Student: A leucine on one strand of 5-hydroxyisourate hydrolase sits ringed by side chains from a nanobody's CDR2. What else holds the pair together?

The target is MSTLSTHVLDAVSGNPATGMRVEVQSRSQTGADPQTVGSGTTNDDGRVAELVPEGLAPGDYRIVFATGEWFAAQGVTGFYPEVAITFTVDEERHYHVPVLLSPFAFSTYRGS

The starting nanobody is EVQLVESGGGLVQAGGSLRLSCVASGITLEDHLNAWYRQPPGNERDWVATIVEGLTLYADSVKGRFTVSRDNAKNTLYLQMNSLEPEDTATYYCWDRQADIWGQGTLVTVSS

Predicted complex (target, then binder):
């Protein structure tokens, strides 16, 4: 079983994005709705260290960041109601999917 | 003593290029969040670019023209500025989030 973490940083202020809701969804091959397999809220350092405590089997997943409500709580108008990143788990390892975020752009990569 | 020292500013014609350097001492920049900000004459300090881990992000006004990078072996942050415009005239500051320390700034003047 694989593990998954994230780190969300506000590029403009340089501060961690604290209190952001994050959800992880699996994809169904039968066309059924995606199934939530984990969730968390970013801590004071902008992190969720273990998004899926039960682990991830091989497959495709989607990590969804509630960026819209987070920007709204800051009094900021942003472009992203949410940021969703689809990724593949194909070997047993720790996956890290961080986001560097501004109101009108974001960046991500596969970390470790 | 922890210190950031910017250099590379100066007078340049519109359309020209400059590379700013920010040398750190007393701290190691690797794995830190670093950013460039600029303060145009008589105006507030504006965000320019952020680098952290494998991620970069840019303000819309400089995207495609400026590149932030870091050389961990030299403990130096860079800002490559191409296609400079008179609106880029400002004092440029580097910042390290973890130490919460700023450089003294380097002046860039872009003439038409």
């Amino acid at each position: 079983m694989s593990t998954l973490s994230t780190h969300v940083l506000d590029a403009v202020s340089g501060n961690p994005a604290t209190g952001m809701r994050v959800e992880v969804q699996s994809r169904s091959q039968t066309g059924a709705d995606p199934q939530t397999v984990g969730s968390g809220t970013t801590n004071d350092d902008g992190r969720v260290a273990e998004l899926v405590p039960e682990g991830l089997a091989p497959g495709d997943y989607r990590i969804v960041f509630a960026t819209g409500e987070w920007f709204a709580a800051q009094g900021v108008t942003g472009f992203y109601p949410e940021v969703a990143i689809t990724f593949t788990v194909d070997e047993e390892r720790h996956y890290h999917v961080p986001v560097l975020l501004s109101p009108f752009a974001f960046s991500t990569y596969r970390g470790s | 003593e922890v210190q950031l020292v910017e250099s590379g500013g100066g007078l340049v014609q519109a359309g020209g290029s400059l590379r700013l350097s920010c040398v750190a001492s007393g701290i190691t920049l690797e794995d830190h969040l670093n950013a460039w900000y600029r303060q145009p004459p008589g105006n507030e300090r504006d965000w320019v670019a952020t680098i952290v881990e494998g991620l970069t992000l840019y303000a819309d006004s400089v995207k495609g023209r400026f590149t932030v990078s870091r050389d961990n072996a030299k403990n130096t942050l860079y800002l490559q500025m191409n296609s400079l415009e008179p609106e880029d005239t400002a004092t440029y500051y580097c910042w390290d989030r973890q130490a919460d320390i700023w450089g003294q700034g380097t002046l860039v003047t872009v003439s038409s």

Tutor: Every structure and every effect on binding here comes from computation, with nothing measured. Numbering runs sequentially along each chain, with no antibody scheme. That leucine is the target's L100, touched by the binder's T50, V52, L55 and L57. Nearby, the binder's Y37, W47, T50 and R97 hydrogen-bond to the backbone of a target loop, at A11, V12 and G14.

Student: What does T56G do in the binder's CDR2?

Tutor: It is expected to reduce affinity. Threonine only grazes the target's L100 and S107, and glycine keeps just the touch on S107. So small a change explains little, though glycine may also loosen the backbone.

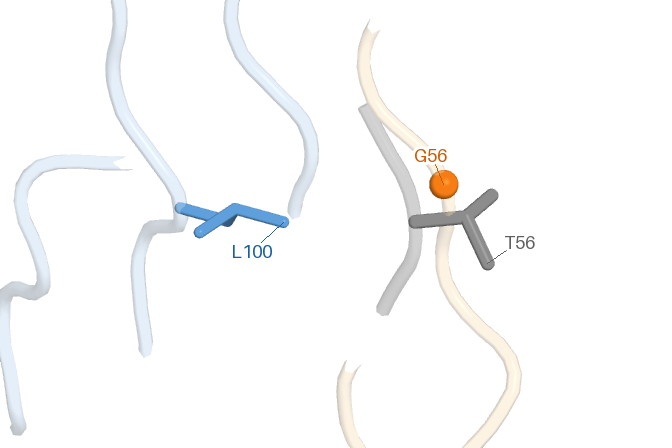
T56G is shown by the target's L100, with the old side chain gray, the new one orange and target residues blue. The close-ups each come from a single predicted structure, whose polar contacts are dashed; a bond that most other predictions lack is treated as absent in the text.

Student: And E53Y+L57I, also in CDR2?

Tutor: Predicted affinity falls sharply. Tyrosine lies against the target's Y109, as glutamate does. Isoleucine keeps leucine's contacts with the target's A11, L100, L101, S102, A105 and F106 but loses S107. That modest loss doesn't explain the size of the drop, and either swap could be responsible.

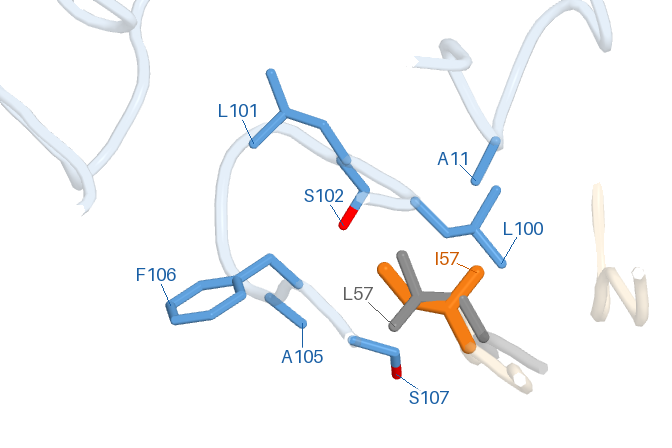
L57I is shown among the target's A11, L100, L101, S102, A105, F106 and S107.

Student: What about L33F+V52P?

Tutor: A large loss of affinity is expected, and the variant has no reliable pose. In the parent, L33 of CDR1 rests on the target's L9 and G14, while V52 bridges L9 and L100. A ring might crowd the first spot, or proline might distort CDR2.

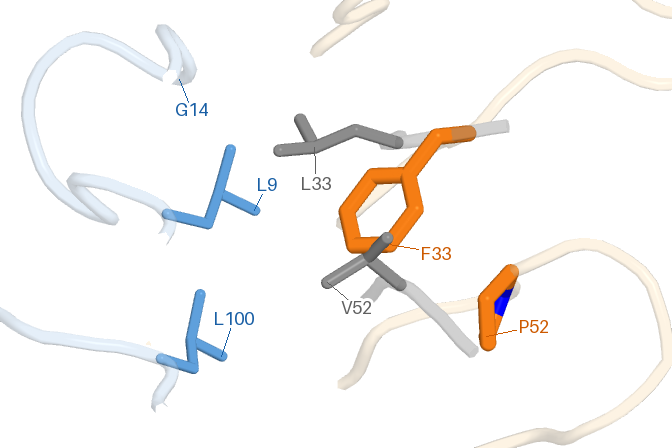
L33F+V52P is shown with the target's L9, G14 and L100.

Student: How does L33Q fare alone?

Tutor: It should reduce affinity greatly. Glutamine still meets the target's G14 but loses L9. A polar amide is probably a poor partner for that leucine's hydrocarbon side chain.

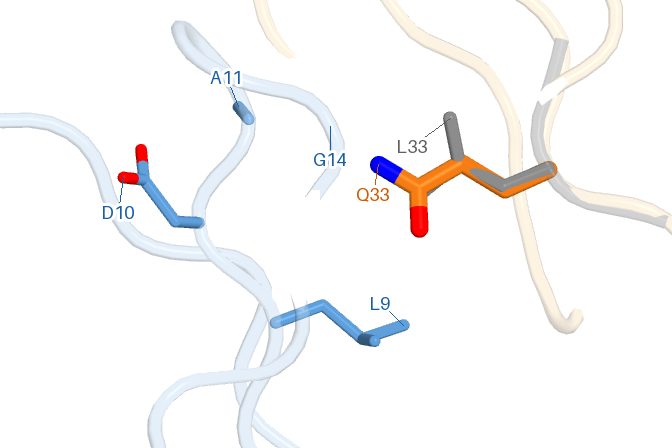
L33Q is shown beside the target's L9, D10, A11 and G14.

Student: And L33N+R97L?

Tutor: Modelled binding is far weaker, with no dependable placement. Asparagine is polar where the parent's leucine covers the target's L9. In CDR3, leucine has no side-chain donor to replace R97's hydrogen bond to the target's G14 backbone. This variant can't separate the two effects.

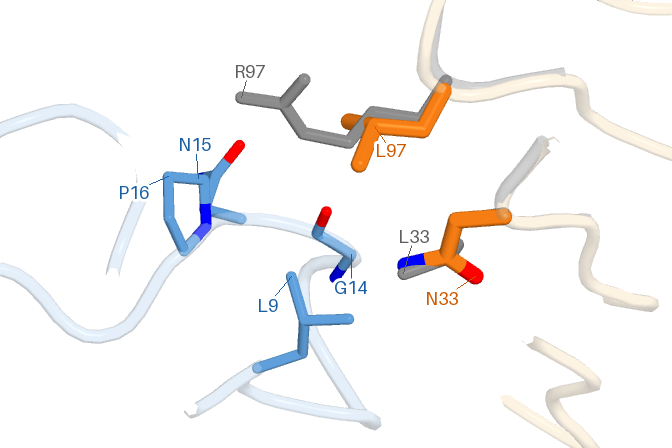
L33N+R97L is laid onto the parent's pose near the target's L9, G14, N15 and P16.

Student: What happens with L57W+R97L?

Tutor: The pair is expected to cut affinity steeply, and its position on the target is uncertain. Tryptophan may be too bulky for leucine's niche among the target's A11, L100 and F106, but the arginine that bonds to G14 is also gone.

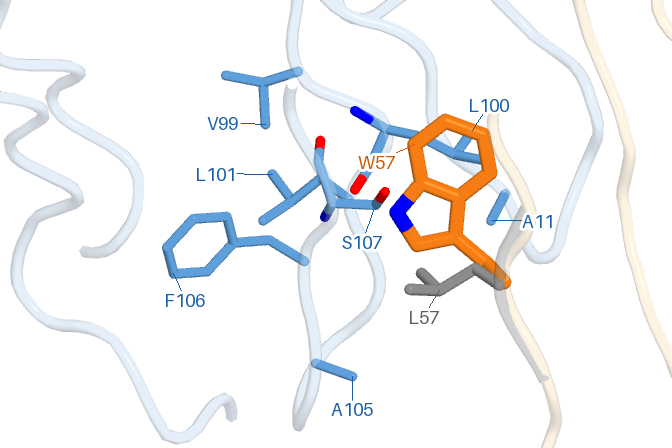
L57W is laid onto the parent's pose among the target's A11, V99, L100, L101, A105, F106 and S107.

Student: What does T50I+L57I give?

Tutor: Much lower predicted affinity, and no trustworthy pose. The parent's T50 both touches the target's L100 and hydrogen-bonds to the A11 backbone. Isoleucine lacks the hydroxyl, which may matter, although the altered branching at binder position 57 could contribute.

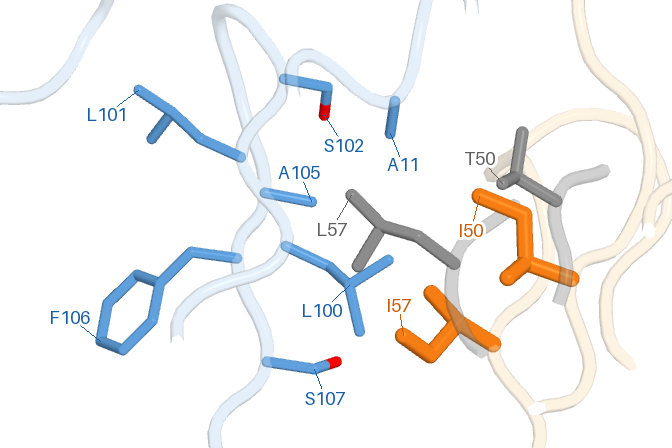
T50I+L57I is shown with the target's A11, L100, L101, S102, A105, F106 and S107.

Student: How about G54R, in CDR2?

Tutor: It is expected to enhance affinity. Glycine's backbone hydrogen bond to the target's Y109 gives way to an arginine lying against that tyrosine, and the binder's E53 gains a hydrogen bond to Y109. Arginine's long chain and flat, charged tip suit aromatic rings, which may explain the gain. This variant becomes the parent.

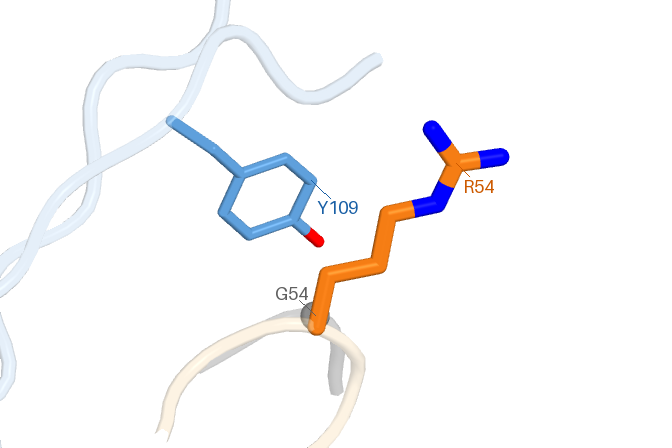
G54R is shown next to the target's Y109.

Student: On that parent, what does R97L do by itself?

Tutor: Expected affinity plunges, and no convincing pose emerges. Arginine both rests on the target's G14 and bonds to its backbone, so losing that polar anchor is a likely cause. This swap could be enough to explain the earlier pairs containing it.

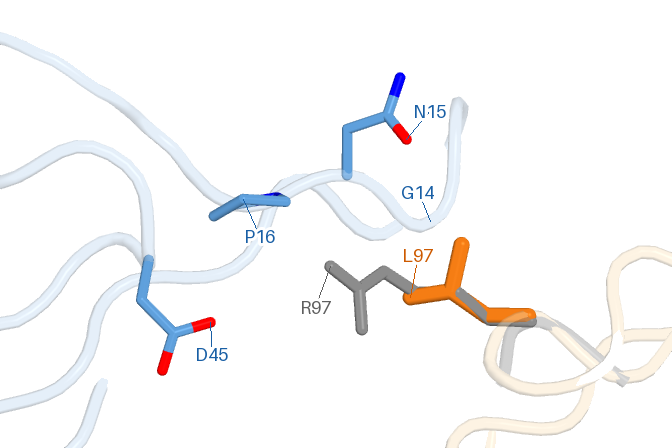
R97L is laid onto the parent's pose by the target's G14, N15, P16 and D45.

Student: And L57K?

Tutor: It is predicted to reduce affinity markedly. Lysine keeps the target's A11, L100 and A105 but loses L101, S102, F106 and S107. The binder's W47 also parts from the target's S102, and its W95 from S13. A charge probably sits badly in this largely nonpolar niche.

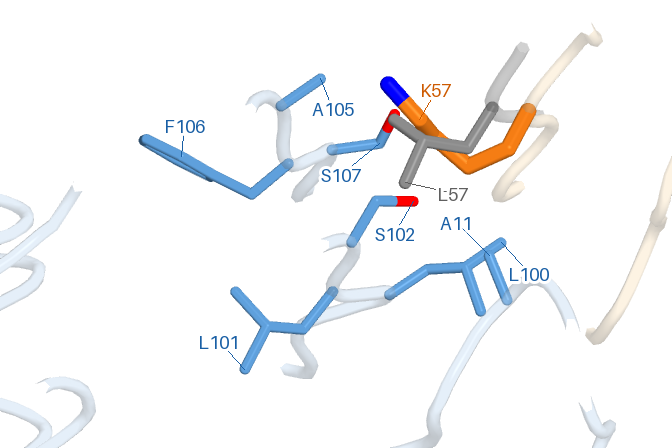
L57K is shown among the target's A11, L100, L101, S102, A105, F106 and S107.

Student: What comes of T56Q+L57H?

Tutor: A heavy loss in computed affinity. Histidine keeps much of leucine's packing and even hydrogen-bonds to the target's S102 and S107. However, this parent's T56 has a backbone hydrogen bond to S107, whereas glutamine makes no lasting contact. The binder's W47, T50 and L55 also lose the target's S102, L100 and P98, respectively. The new bonds apparently don't repay the disturbed packing, whichever swap causes it.

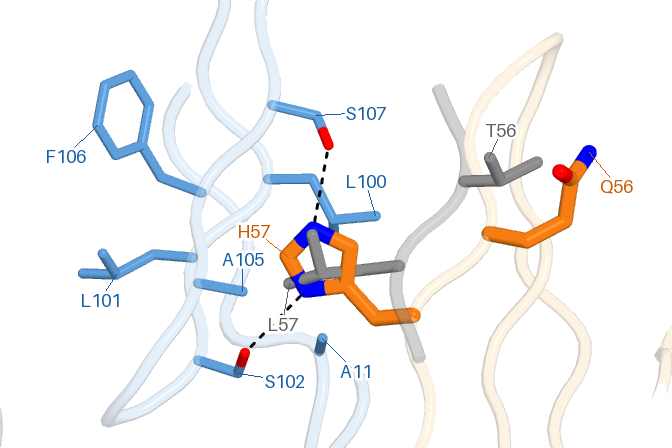
T56Q+L57H is shown with the target's A11, L100, L101, S102, A105, F106 and S107.

Student: What about T50I+L55E?

Tutor: Affinity is expected to drop a long way, and the pose is unresolved. The hydroxyl facing the target's A11 goes again, while glutamate brings charge to where leucine covers the target's P98, L100 and Y109. Either could be costly.

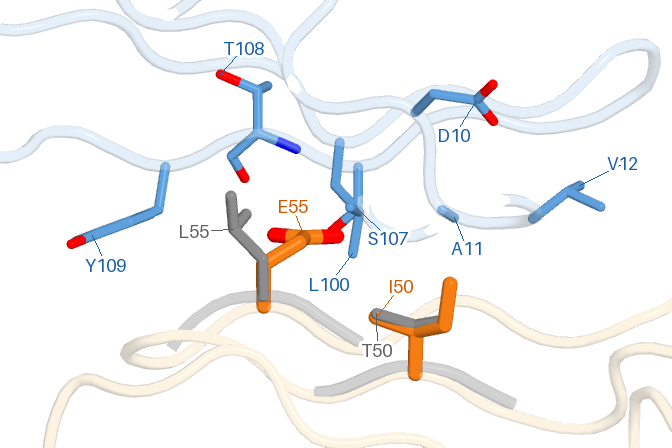
T50I+L55E is laid onto the parent's pose near the target's D10, A11, V12, L100, S107, T108 and Y109.

Student: And L55M+L57V?

Tutor: Together they should enhance affinity. Methionine keeps the target's P98, L100, S107, T108 and Y109, and also reaches V99. Valine holds A11, L100, A105 and F106 but gives up L101, S102 and S107, and the binder's T56 loses its backbone bond to S107. A longer, flexible chain beside a smaller one may fit the surface better, though neither swap can take the credit alone. Both join G54R in the parent.

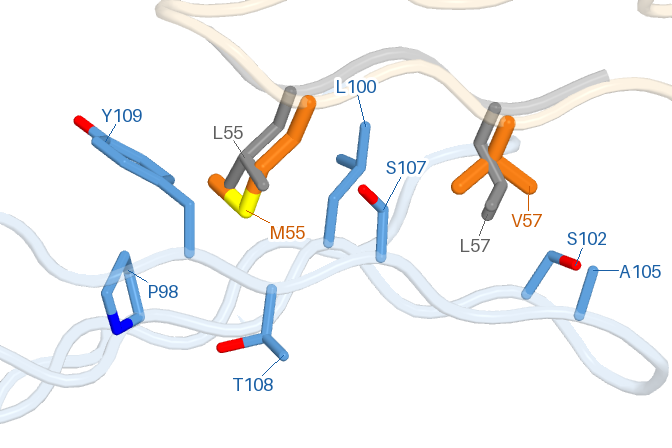
L55M+L57V is shown with the target's P98, L100, S102, A105, S107, T108 and Y109.

Student: What does T50S+V57A do?

Tutor: It is expected to reduce affinity severely. Serine keeps the hydrogen bond to the target's A11 but no longer packs against A11 or L100. Alanine retains only L100, losing A11, A105 and F106, and the binder's W47 leaves the target's S102. Trimming both side chains probably leaves the interface underfilled.

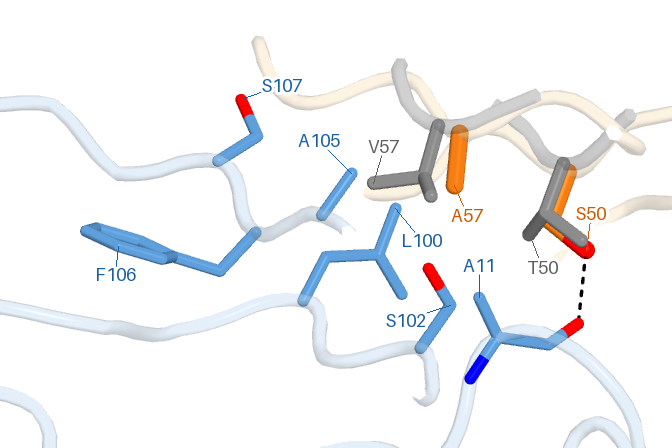
T50S+V57A is shown among the target's A11, L100, S102, A105, F106 and S107.

Student: How does V52N fare?

Tutor: Far weaker binding is predicted, without a credible pose. Valine sits against the target's L9 and L100. Those side chains offer an amide no hydrogen-bond partner, so asparagine would likely shed water for little return.

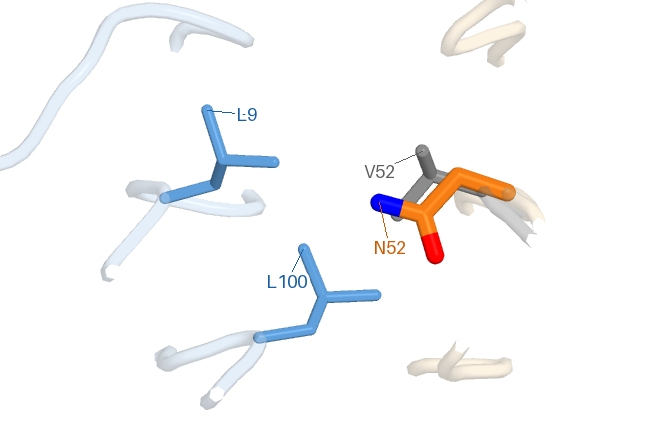
V52N is laid onto the parent's pose by the target's L9 and L100.

Student: And L33Y+M55F?

Tutor: Predicted affinity is greatly reduced, and the complex has no settled arrangement. Rings replace both the leucine on the target's L9 and G14 and the methionine running from P98 to Y109. Either may be too bulky or rigid.

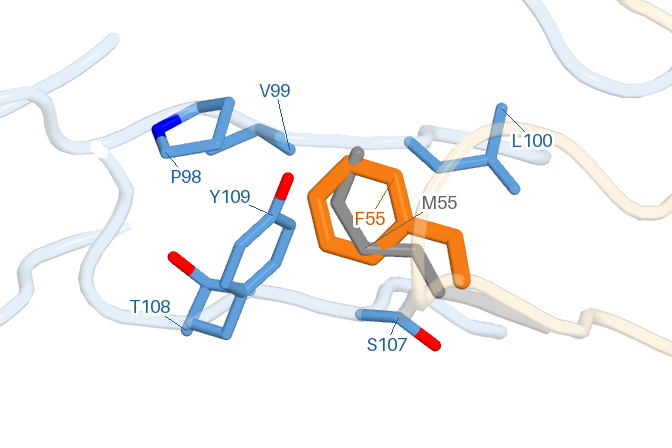
M55F is shown with the target's P98, V99, L100, S107, T108 and Y109.

Student: Which design comes out best overall?

Tutor: The one carrying G54R+L55M+L57V, with a confidently modelled interface and much higher expected affinity than the start.

Its sequence is EVQLVESGGGLVQAGGSLRLSCVASGITLEDHLNAWYRQPPGNERDWVATIVERMTVYADSVKGRFTVSRDNAKNTLYLQMNSLEPEDTATYYCWDRQADIWGQGTLVTVSS

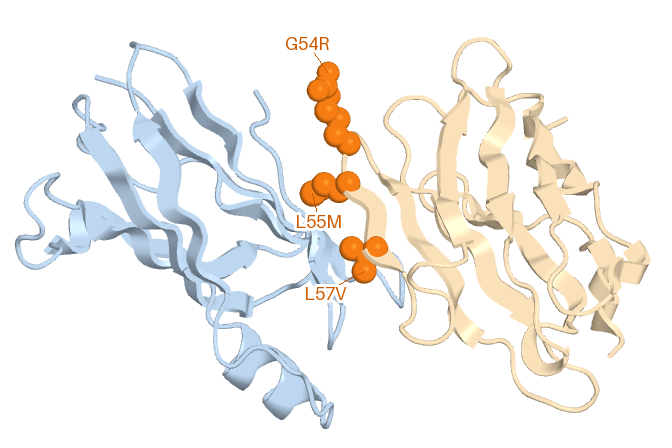
The whole final complex is shown with the target pale blue, the binder pale orange and the side chains that differ from the start as orange spheres.

Student: So what does this target want from a binder?

Tutor: The predictions favor moderately sized nonpolar side chains over the target's L9, L100 and their neighbors: the binder's L33 and V52, and M55 paired with V57. At the target's Y109, they favor the binder's R54 alongside E53.

The target's loop from A11 to G14 offers backbone hydrogen bonds, met by the binder's R97 and T50, with T50 adding packing too. The binder's Y37, W47 and W95 also engage that loop, but no variant tests them.

The predictions argue against amides at binder positions 33 and 52, lysine at 57, glycine at 56 and leucine at 97. Rings at 33, 55 or 57, glutamate at 55, isoleucine at 50, and shrinking 50 and 57 together also look unfavorable, though that evidence comes only from paired swaps.